Designing a nanobody against a HicB-like antitoxin

The target is a HicB-like antitoxin domain-containing protein from the Patescibacteria group, and the sequence here may be just one domain of it. The binding site is mostly helical, running from Glu44 to Glu63, with acidic and basic side chains around the hydrophobic Leu52 and Phe55. Strand residues Arg18 and Ala36 to Ser38, and the loop residue Asp40, complete it.

Target sequence: MNKKKILNYLIIIEPDERTGTDEPCFSVYCPILGLADSGDTIEEAMANMTELIKFHLESLSKEGEPIPIEKPEKGIIGTLQVPLPKLAKLIPA

Starting nanobody: QVQLQESGGGLVQAGGSLRLSCAASGNTSSVRILGWYRQAPGKEREFVAAIAYNGMTLYADSVKGRFTISRDNAKNTVYLQMNSLKPEDTAVYYCASWNKDYWGQGTQVTVSS

A model of the two together, with the target as the first chain:
């Protein structure tokens, strides 16, 4: 084996609360694989998701299923600043 | 920081069934995939089955269709239902994290002819 191929997956991490106890945590989601996980810190959430992705890919491979991959030209993730309208009401999402 | 405790091993006749349990305690939020490995005398430890917290499973070919892995997330416990047991299944069965950082002490399964 001359070289291992490395895959990159987009993940989304958000502050969250654990079900049942409402303890703070971080959720992590991998959209293209449809996987969700969590951790007590961002670093733990990333580590947990990394392990889950690897497990999922192993399962797909063993079943002969194709492995979804991110497309290079999928787009851009960014943020925009916009003015608050004069009579706006704000609600946390 | 994670402790894994197996139970349910024993002696059984070929064709019989056993159910192994693995209770996880400690910092379980960092251990999301648990599974079973086994080691027969004079052989290398081999993978048996694993299950992620979300229910995804992976089985070794040698046990697929005979063994079923499941979990109860509320109890932090993973189960291995072993059916149609063969003498070749005789081994010490270890509960472990899939990344192999944490291991239980092992439970003996002996399948007699």
């Amino acid at each position: 084996m001359n070289k291992k191929k490395i895959l990159n997956y987009l993940i989304i991490i958000e502050p969250d609360e654990r079900t049942g106890t409402d303890e703070p945590c971080f959720s992590v989601y991998c959209p293209i694989l449809g996987l969700a996980d969590s951790g007590d810190t961002i670093e733990e959430a990333m580590a947990n998701m990394t392990e889950l992705i690897k497990f999922h890919l192993e399962s797909l491979s063993k079943e002969g299923e194709p492995i979804p991959i991110e497309k290079p030209e999928k787009g851009i993730i960014g943020t925009l600043q916009v003015p608050l309208p004069k009579l706006a009401k704000l609600i946390p999402a | 920081q994670v402790q894994l405790q197996e139970s349910g091993g024993g002696l059984v006749q070929a064709g019989g069934s056993l159910r192994l349990s693995c209770a996880a305690s400690g910092n379980t939020s960092s251990v999301r995939i648990l599974g079973w490995y086994r080691q027969a005398p004079g052989k290398e430890r081999e993978f048996v089955a694993a299950i992620a917290y979300n229910g995804m499973t992976l089985y070794a070919d040698s046990v697929k269709g005979r063994f079923t892995i499941s979990r109860d997330n509320a109890k932090n416990t993973v189960y291995l239902q072993m059916n149609s047991l063969k003498p070749e299944d005789t081994a010490v069965y270890y509960c472990a994290s899939w990344n192999k950082d944490y291991w239980g002490q092992g439970t003996q399964v002996t399948v007699s002819s």

Residues are numbered sequentially along each chain, not by an antibody scheme. Every structure here is a computed model, and every binding outcome is a prediction drawn from such models, not a measurement. Each variant is made from the best design so far, called the parent, and compared with it.

1. What effect does I33P have on the binder's affinity for the target? Predicted affinity falls sharply. In the parent, Ile33 of CDR1 rests against the target's Glu51 and Phe55, but the variant yields no reliable model of the complex. Proline offers less hydrophobic reach and constrains the backbone, and either could explain the loss. The starting design remains the parent.

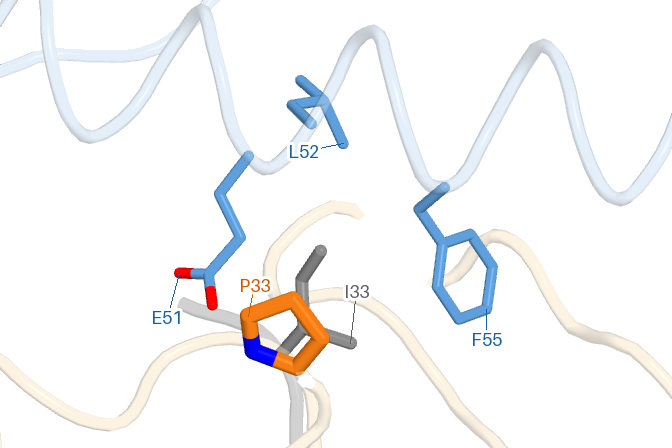
Close-up of I33P, with the old side chain in gray, the new one in orange and the target's Glu51, Leu52 and Phe55 in blue. Each close-up shows one of several predicted models, with close polar atoms joined by dashes; the description keeps to bonds found in a majority of the models.

2. After Y59F, how well does this binder bind? It is predicted to bind about as well as before. Tyr59 in CDR2 only grazes the target's Lys62. Phe59 makes a hydrogen bond to that lysine, but through its backbone, which needs no particular side chain. The tyrosine hydroxyl seems dispensable, though the swap is not kept.

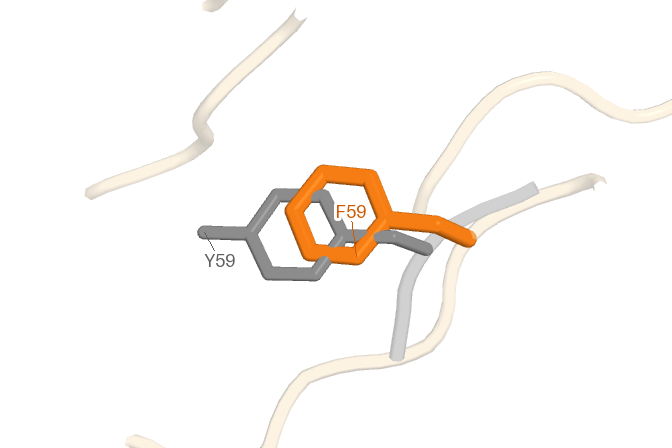
Close-up of Y59F, with no target residue near enough to be drawn.

3. What is the net effect on binding of I51F, A52L and L58G together? A large net loss is predicted, and the variant finds no convincing placement on the target. In the parent's CDR2, Ile51 skims the target's Phe55 and Ala52 sits against it, while Leu58 spans the target's Phe55, Glu58, Ser59 and Lys62. Two swaps add bulk near one ring and the third removes a well-connected side chain, so crowding and lost packing are both plausible. All three are dropped.

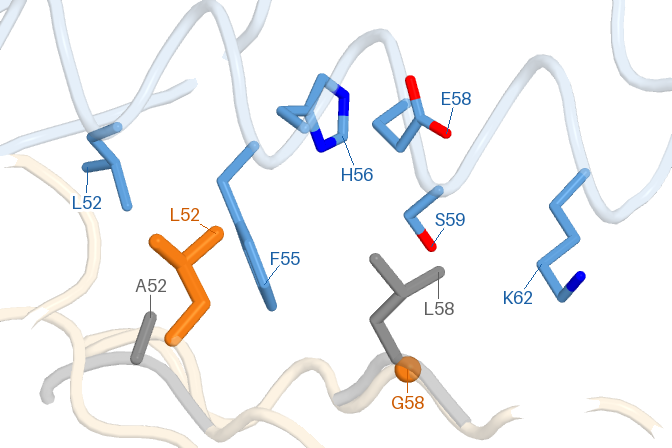
Close-up of L58G and A52L laid onto the parent's pose, with the target's Leu52, Phe55, His56, Glu58, Ser59 and Lys62.

4. How does the variant with Y53F, M56E and W98Y stack up against the parent? It comes out ahead in predicted binding. In CDR2, Phe53 gives up tyrosine's hydrogen bond to the target's Ala36 backbone, stays against Asp37 and adds packing on Leu52. The binder's Glu56 loses methionine's contacts with the target's Leu35 and Leu52, but keeps Phe55 and His56 and hydrogen-bonds to the histidine. In CDR3, Tyr98 retains the target's Phe55, whereas tryptophan also reached Lys54 and Glu58. The new hydrogen bond may help, but no one swap can be credited. This variant becomes the parent.

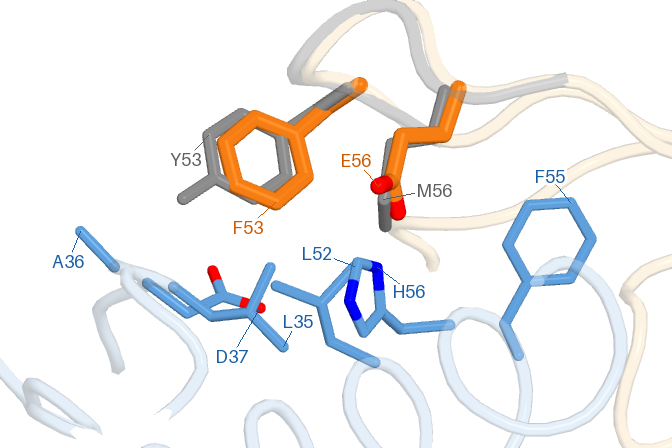
Close-up of M56E and Y53F, with the target's Leu35, Ala36, Asp37, Leu52, Phe55 and His56.

5. What do F53Y, E56M and L58N do to affinity? Predicted affinity decreases. The first two swaps restore starting residues, recovering the hydrogen bond to the target's Ala36 and the wider methionine packing, but losing the bond to His56. The binder's Asn58 touches the target's Phe55 and hydrogen-bonds to Ser59, yet lacks leucine's contacts with Glu58 and Lys62. The binder's Tyr98 also gains a hydrogen bond to the target's Glu58. The reversions, the loss of leucine or both could be responsible, and the parent stays.

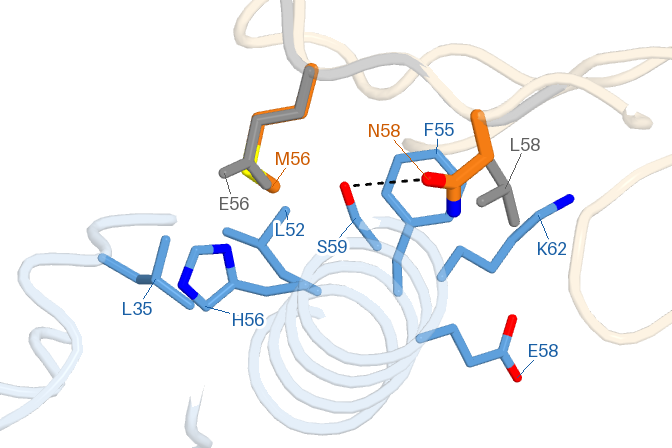
Close-up of E56M and L58N, with the target's Leu35, Leu52, Phe55, His56, Glu58, Ser59 and Lys62.

6. With I33F in place, how well does the binder bind? Less well than before, by prediction. The binder's Phe33 keeps isoleucine's contacts with the target's Glu51 and Phe55 and adds Leu52. Elsewhere, the binder's Lys64 and Tyr98 gain hydrogen bonds, but its Ser29 loses those to the target's Asp40, Glu44 and Asn48. The larger ring may nudge CDR1 out of position, so Ile33 stays.

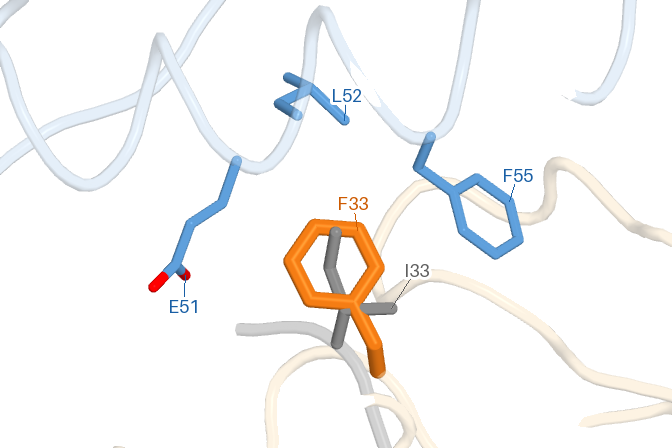
Close-up of I33F, with the target's Glu51, Leu52 and Phe55.

7. What is the net effect of giving the parent S30A, A52S and Y59L? The prediction is a net loss in binding. In CDR1, Ala30 no longer holds serine's contact with the target's Glu44, and neighboring Ser29 loses its hydrogen bonds. The binder's Ser52 still meets the target's Phe55, though it brings a polar hydroxyl to a hydrophobic ring. Leu59 remains marginal, and the binder's Glu56 gains a hydrogen bond to the target's Ser59. The cost may lie at position 30 or 52, but neither is isolated, and nothing is carried forward.

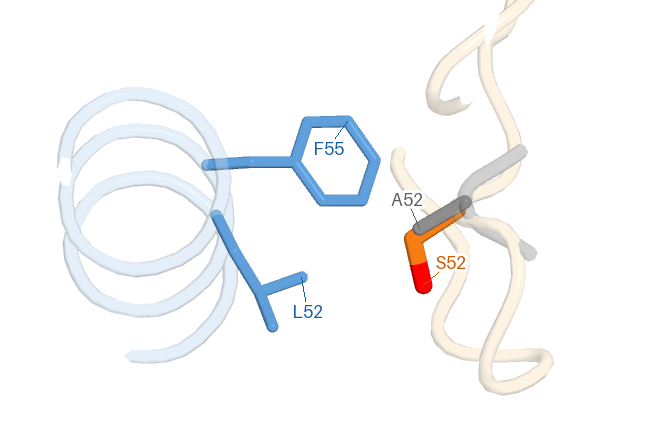
Close-up of A52S, with the target's Leu52 and Phe55.

8. Where does the variant with R32Y, A50T and Y98L stand against the parent? It is predicted to fall far behind, with no dependable bound structure. The parent's Arg32, in CDR1, forms a salt bridge with the target's Asp37 and leans on Asn48, despite lying near the positive Arg18. Tyrosine cannot make that salt bridge. The other swaps alter two binder residues that touch the target's Phe55, adding a hydroxyl at 50 and removing a ring at 98. Any of these could matter, and all are discarded.

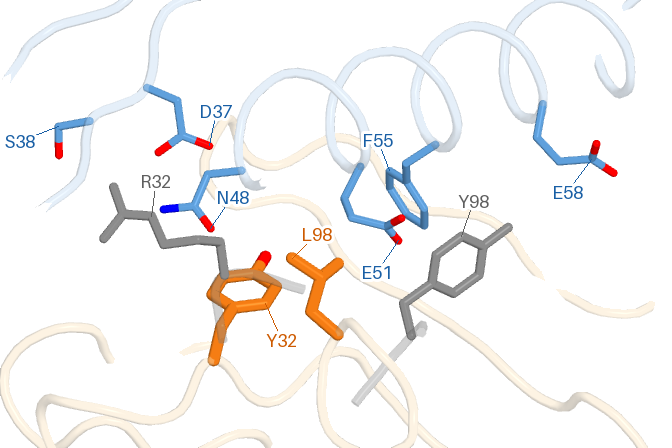
Close-up of Y98L and R32Y laid onto the parent's pose, with the target's Asp37, Ser38, Asn48, Glu51, Phe55 and Glu58.

9. How does I33L affect affinity for the target? Computed affinity goes down. The binder's Leu33 keeps the target's Phe55 but trades Glu51 for Leu52. The binder's Phe53 also comes off the target's Leu52, and its Leu58 off the target's Glu58. Leucine and isoleucine are the same size but branch at different points, so shape probably matters here. Ile33 is retained.

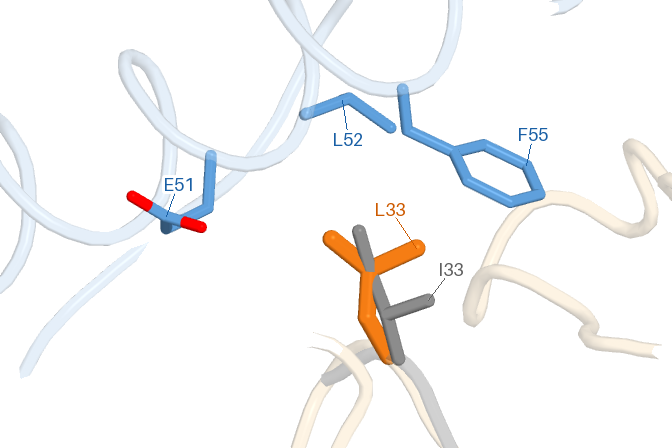
Close-up of I33L, with the target's Glu51, Leu52 and Phe55.

10. After S29G, S30H and I51F, how well does the binder bind? It is expected to bind far less well, and no credible complex emerges. The parent's Ser29 hydrogen-bonds to the target's Asp40 and Glu44, and through its backbone to Asn48, while Ser30 lies against Glu44. Glycine removes a hydroxyl suited to those acids, and histidine adds bulk. I51F, at a position scarcely touching the target, also appears in variant 3, which makes it a suspect without proving it harmful. The parent is unchanged.

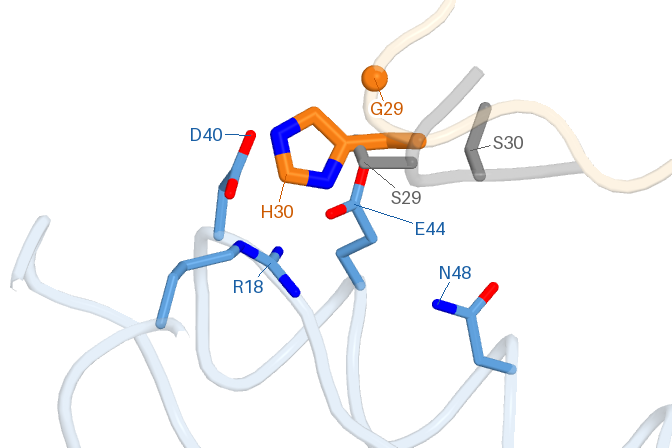
Close-up of S30H and S29G laid onto the parent's pose, with the target's Arg18, Asp40, Glu44 and Asn48.

11. What is the net effect on binding when the parent takes Y59R? No net effect is predicted. The binder's Arg59, like the tyrosine, only brushes the target's Lys62. Since both phenylalanine and arginine are tolerated, this side chain probably lies outside the working interface. Tyr59 stays.

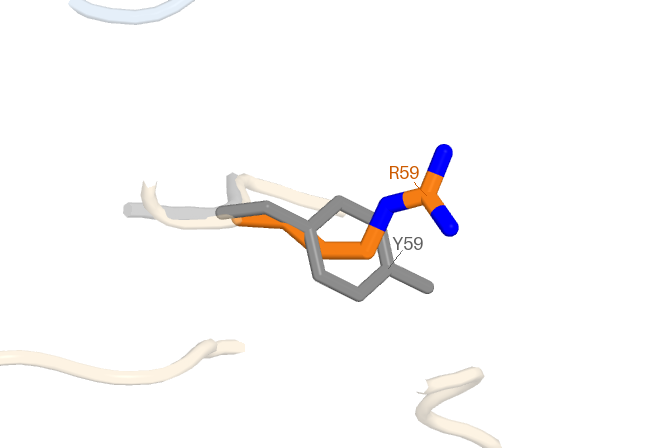
Close-up of Y59R, with no target residue within drawing range.

12. How does the I33Y variant compare with the parent? It trails far behind in predicted binding, and its position on the target is unresolved. The swap replaces isoleucine's packing on the target's Glu51 and Phe55 with a ring that, as phenylalanine, was already unfavorable. The extra hydroxyl may be hard to fit or to bury. The parent keeps Ile33.

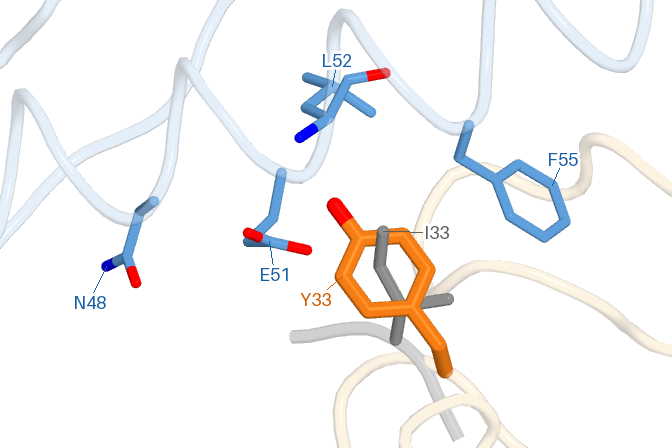
Close-up of I33Y, with the target's Asn48, Glu51, Leu52 and Phe55.

13. What effect does Y98K have on affinity? Modeled affinity decreases. The binder's Lys98 still touches the target's Phe55 and adds a salt bridge with Glu58, while the binder's Ser29 loses its hydrogen bonds. An exposed ion pair may be poor compensation for an aromatic ring beside a phenylalanine. The swap is not kept.

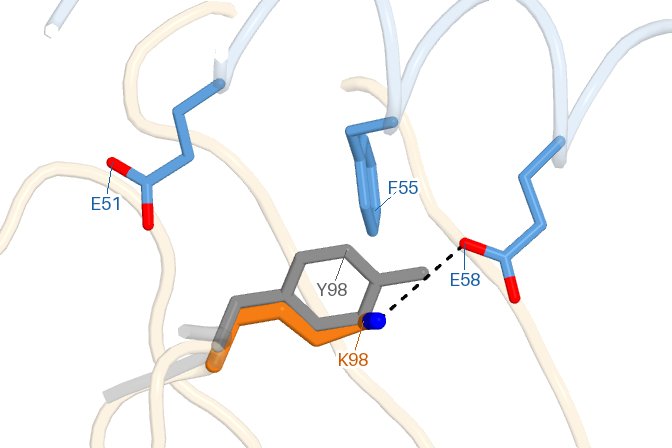
Close-up of Y98K, with the target's Glu51, Phe55 and Glu58.

14. How well does the binder bind after E56R? About as well as before, according to the prediction. The binder's Arg56 keeps the target's Phe55 but shifts its packing and hydrogen bond from His56 to Ser59. This suggests that a long side chain with a polar tip serves here, whichever its charge. The binder's Ser29 again loses its hydrogen bonds, so that loss alone need not lower predicted binding. Glu56 stays in the parent.

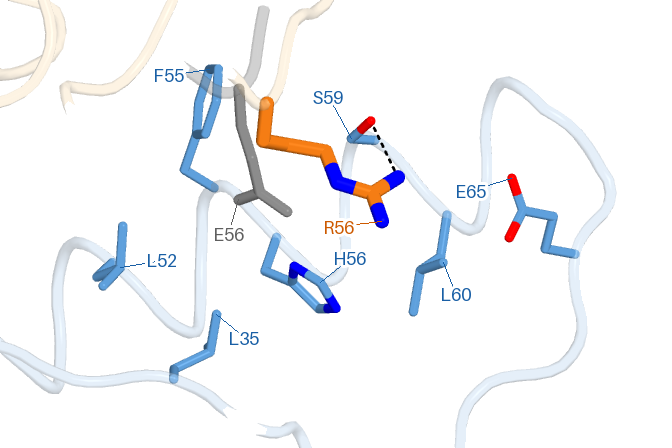
Close-up of E56R, with the target's Leu35, Leu52, Phe55, His56, Ser59, Leu60 and Glu65.

15. What is the net effect on binding of Y98E? A large net loss is predicted, with no trustworthy docked arrangement. The swap removes the ring that lies against the target's Phe55 and puts a negative charge near its Glu51 and Glu58. Repulsion on top of lost aromatic packing would explain why glutamate fares worse than lysine. Tyr98 is retained.

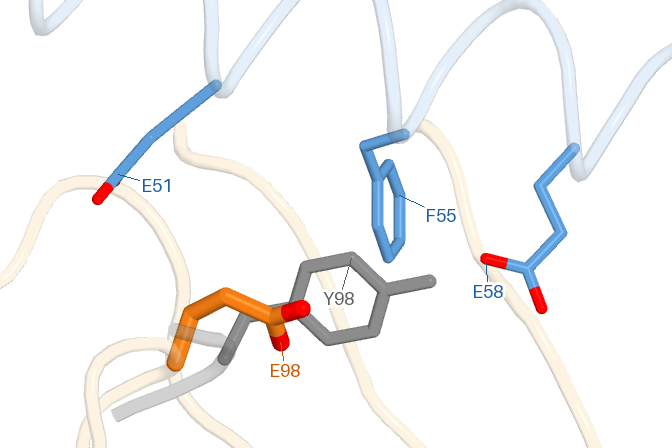
Close-up of Y98E, with the target's Glu51, Phe55 and Glu58.

16. How does the A50M variant stack up against the parent? It moves ahead in predicted binding. Met50 in CDR2 touches the target's Phe55 just as alanine does, but its longer, flexible side chain probably covers the ring more fully. In CDR3, Tyr98 gains a hydrogen bond to the target's Glu58 and Asn99 gains one to Glu51. This variant is the new parent.

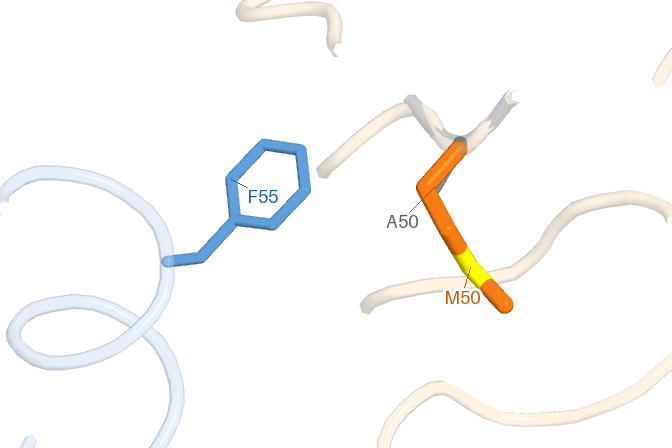
Close-up of A50M, with the target's Phe55.

17. What does N54Q do to the binder's affinity? Predicted affinity increases. Asn54 in CDR2 hardly reaches the target's Leu35 and Leu52. Gln54, one carbon longer, rests on that Leu52 and hydrogen-bonds to the target's Asp37 and Ala36 backbone. The binder's Glu56 adds a hydrogen bond to the target's Ser59, while its Phe53 loses its packing and Asn99 its bond to the target's Glu51. Anchoring the amide on the target's strand seems to outweigh those losses, and the variant becomes the parent.

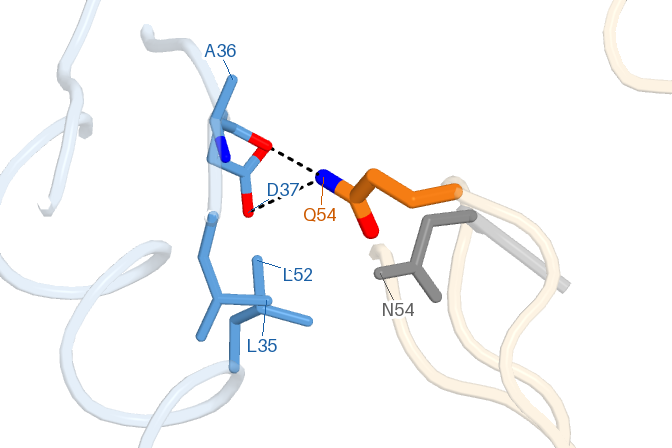
Close-up of N54Q, with the target's Leu35, Ala36, Asp37 and Leu52.

18. After S29H, A52V and N99T, how well does this binder bind? Far less well than before, the models predict. The binder's His29 keeps the backbone bond to the target's Asn48, but exchanges serine's bonds to Asp40 and Glu44 for one to Arg18 and packing on Arg18 and Asp40. The binder's Val52 adds the target's Leu52 to Phe55, and Thr99 settles against the target's Glu51. The binder's Tyr59 gains a backbone bond to the target's Lys62, but its Lys64 comes close to that like charge. The contacts do not clearly explain so large a drop, and none of the swaps is kept.

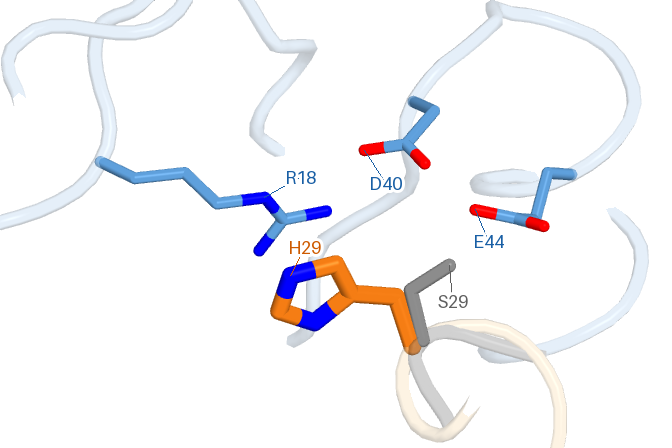
Close-up of S29H, with the target's Arg18, Asp40 and Glu44.

19. What is the net effect of altering the parent with L58E? A net loss in binding is predicted. The binder's new glutamate keeps the target's Phe55, forms a salt bridge with Lys62 and hydrogen-bonds to Ser59. However, it loses leucine's contact with the target's Glu58 and approaches the negative Glu63. The binder's Tyr59 gains a backbone bond to the target's Lys62, while its Glu56 loses the bond to Ser59. As with asparagine in variant 5, new polar contacts do not appear to replace leucine's hydrophobic packing. Leu58 stays.

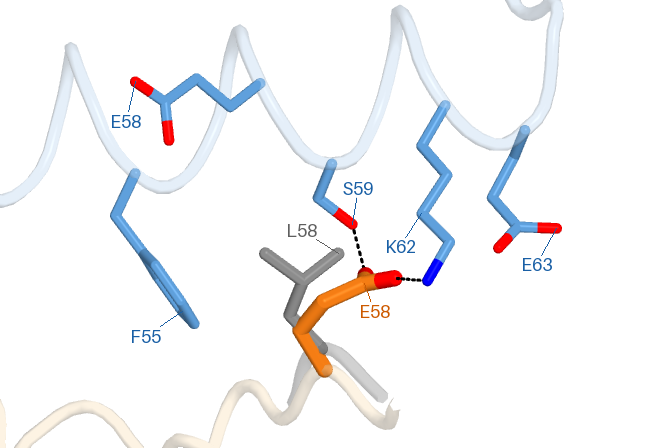
Close-up of L58E, with the target's Phe55, Glu58, Ser59, Lys62 and Glu63.

The best design overall is variant 17, which carries A50M, Y53F, N54Q, M56E and W98Y. It is predicted to bind far better than the starting nanobody, and its interface is modeled with confidence.

Final sequence: QVQLQESGGGLVQAGGSLRLSCAASGNTSSVRILGWYRQAPGKEREFVAMIAFQGETLYADSVKGRFTISRDNAKNTVYLQMNSLKPEDTAVYYCASYNKDYWGQGTQVTVSS

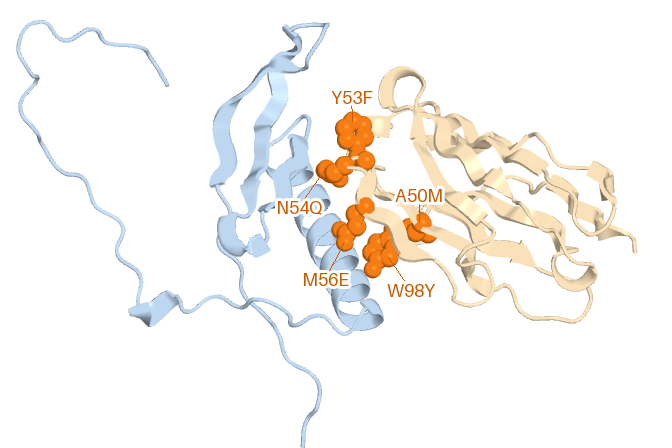
The whole final complex, with the target in pale blue, the binder in pale orange and the side chains that differ from the start as orange spheres.

The predictions favor a binder that surrounds the target's Phe55 with well-fitted, mostly hydrophobic side chains. On the binder, that means isoleucine at 33, methionine at 50, leucine at 58 and an aromatic ring at 98, where tyrosine can also hydrogen-bond to the target's Glu58. Alanine remains at 52, although its replacements are tested only alongside other swaps.

Around this core, the models favor polar side chains long enough to reach their partners: the binder's Gln54 for the target's Ala36 and Asp37, and glutamate or arginine at 56 for the target's His56 or Ser59. The best design also keeps Ser29 and Ser30 by the target's Asp40 and Glu44, and salt bridges from the binder's Arg32, Asp61 and Lys64 to the target's Asp37, Lys62 and Glu63, respectively. None of these five is tested alone. Binder position 59 appears tolerant.

The predictions argue against proline, leucine or an aromatic ring at binder position 33, glutamate at 58, and lysine or especially glutamate at 98. At both 58 and 98, trading a hydrophobic side chain for a salt bridge lowers predicted binding.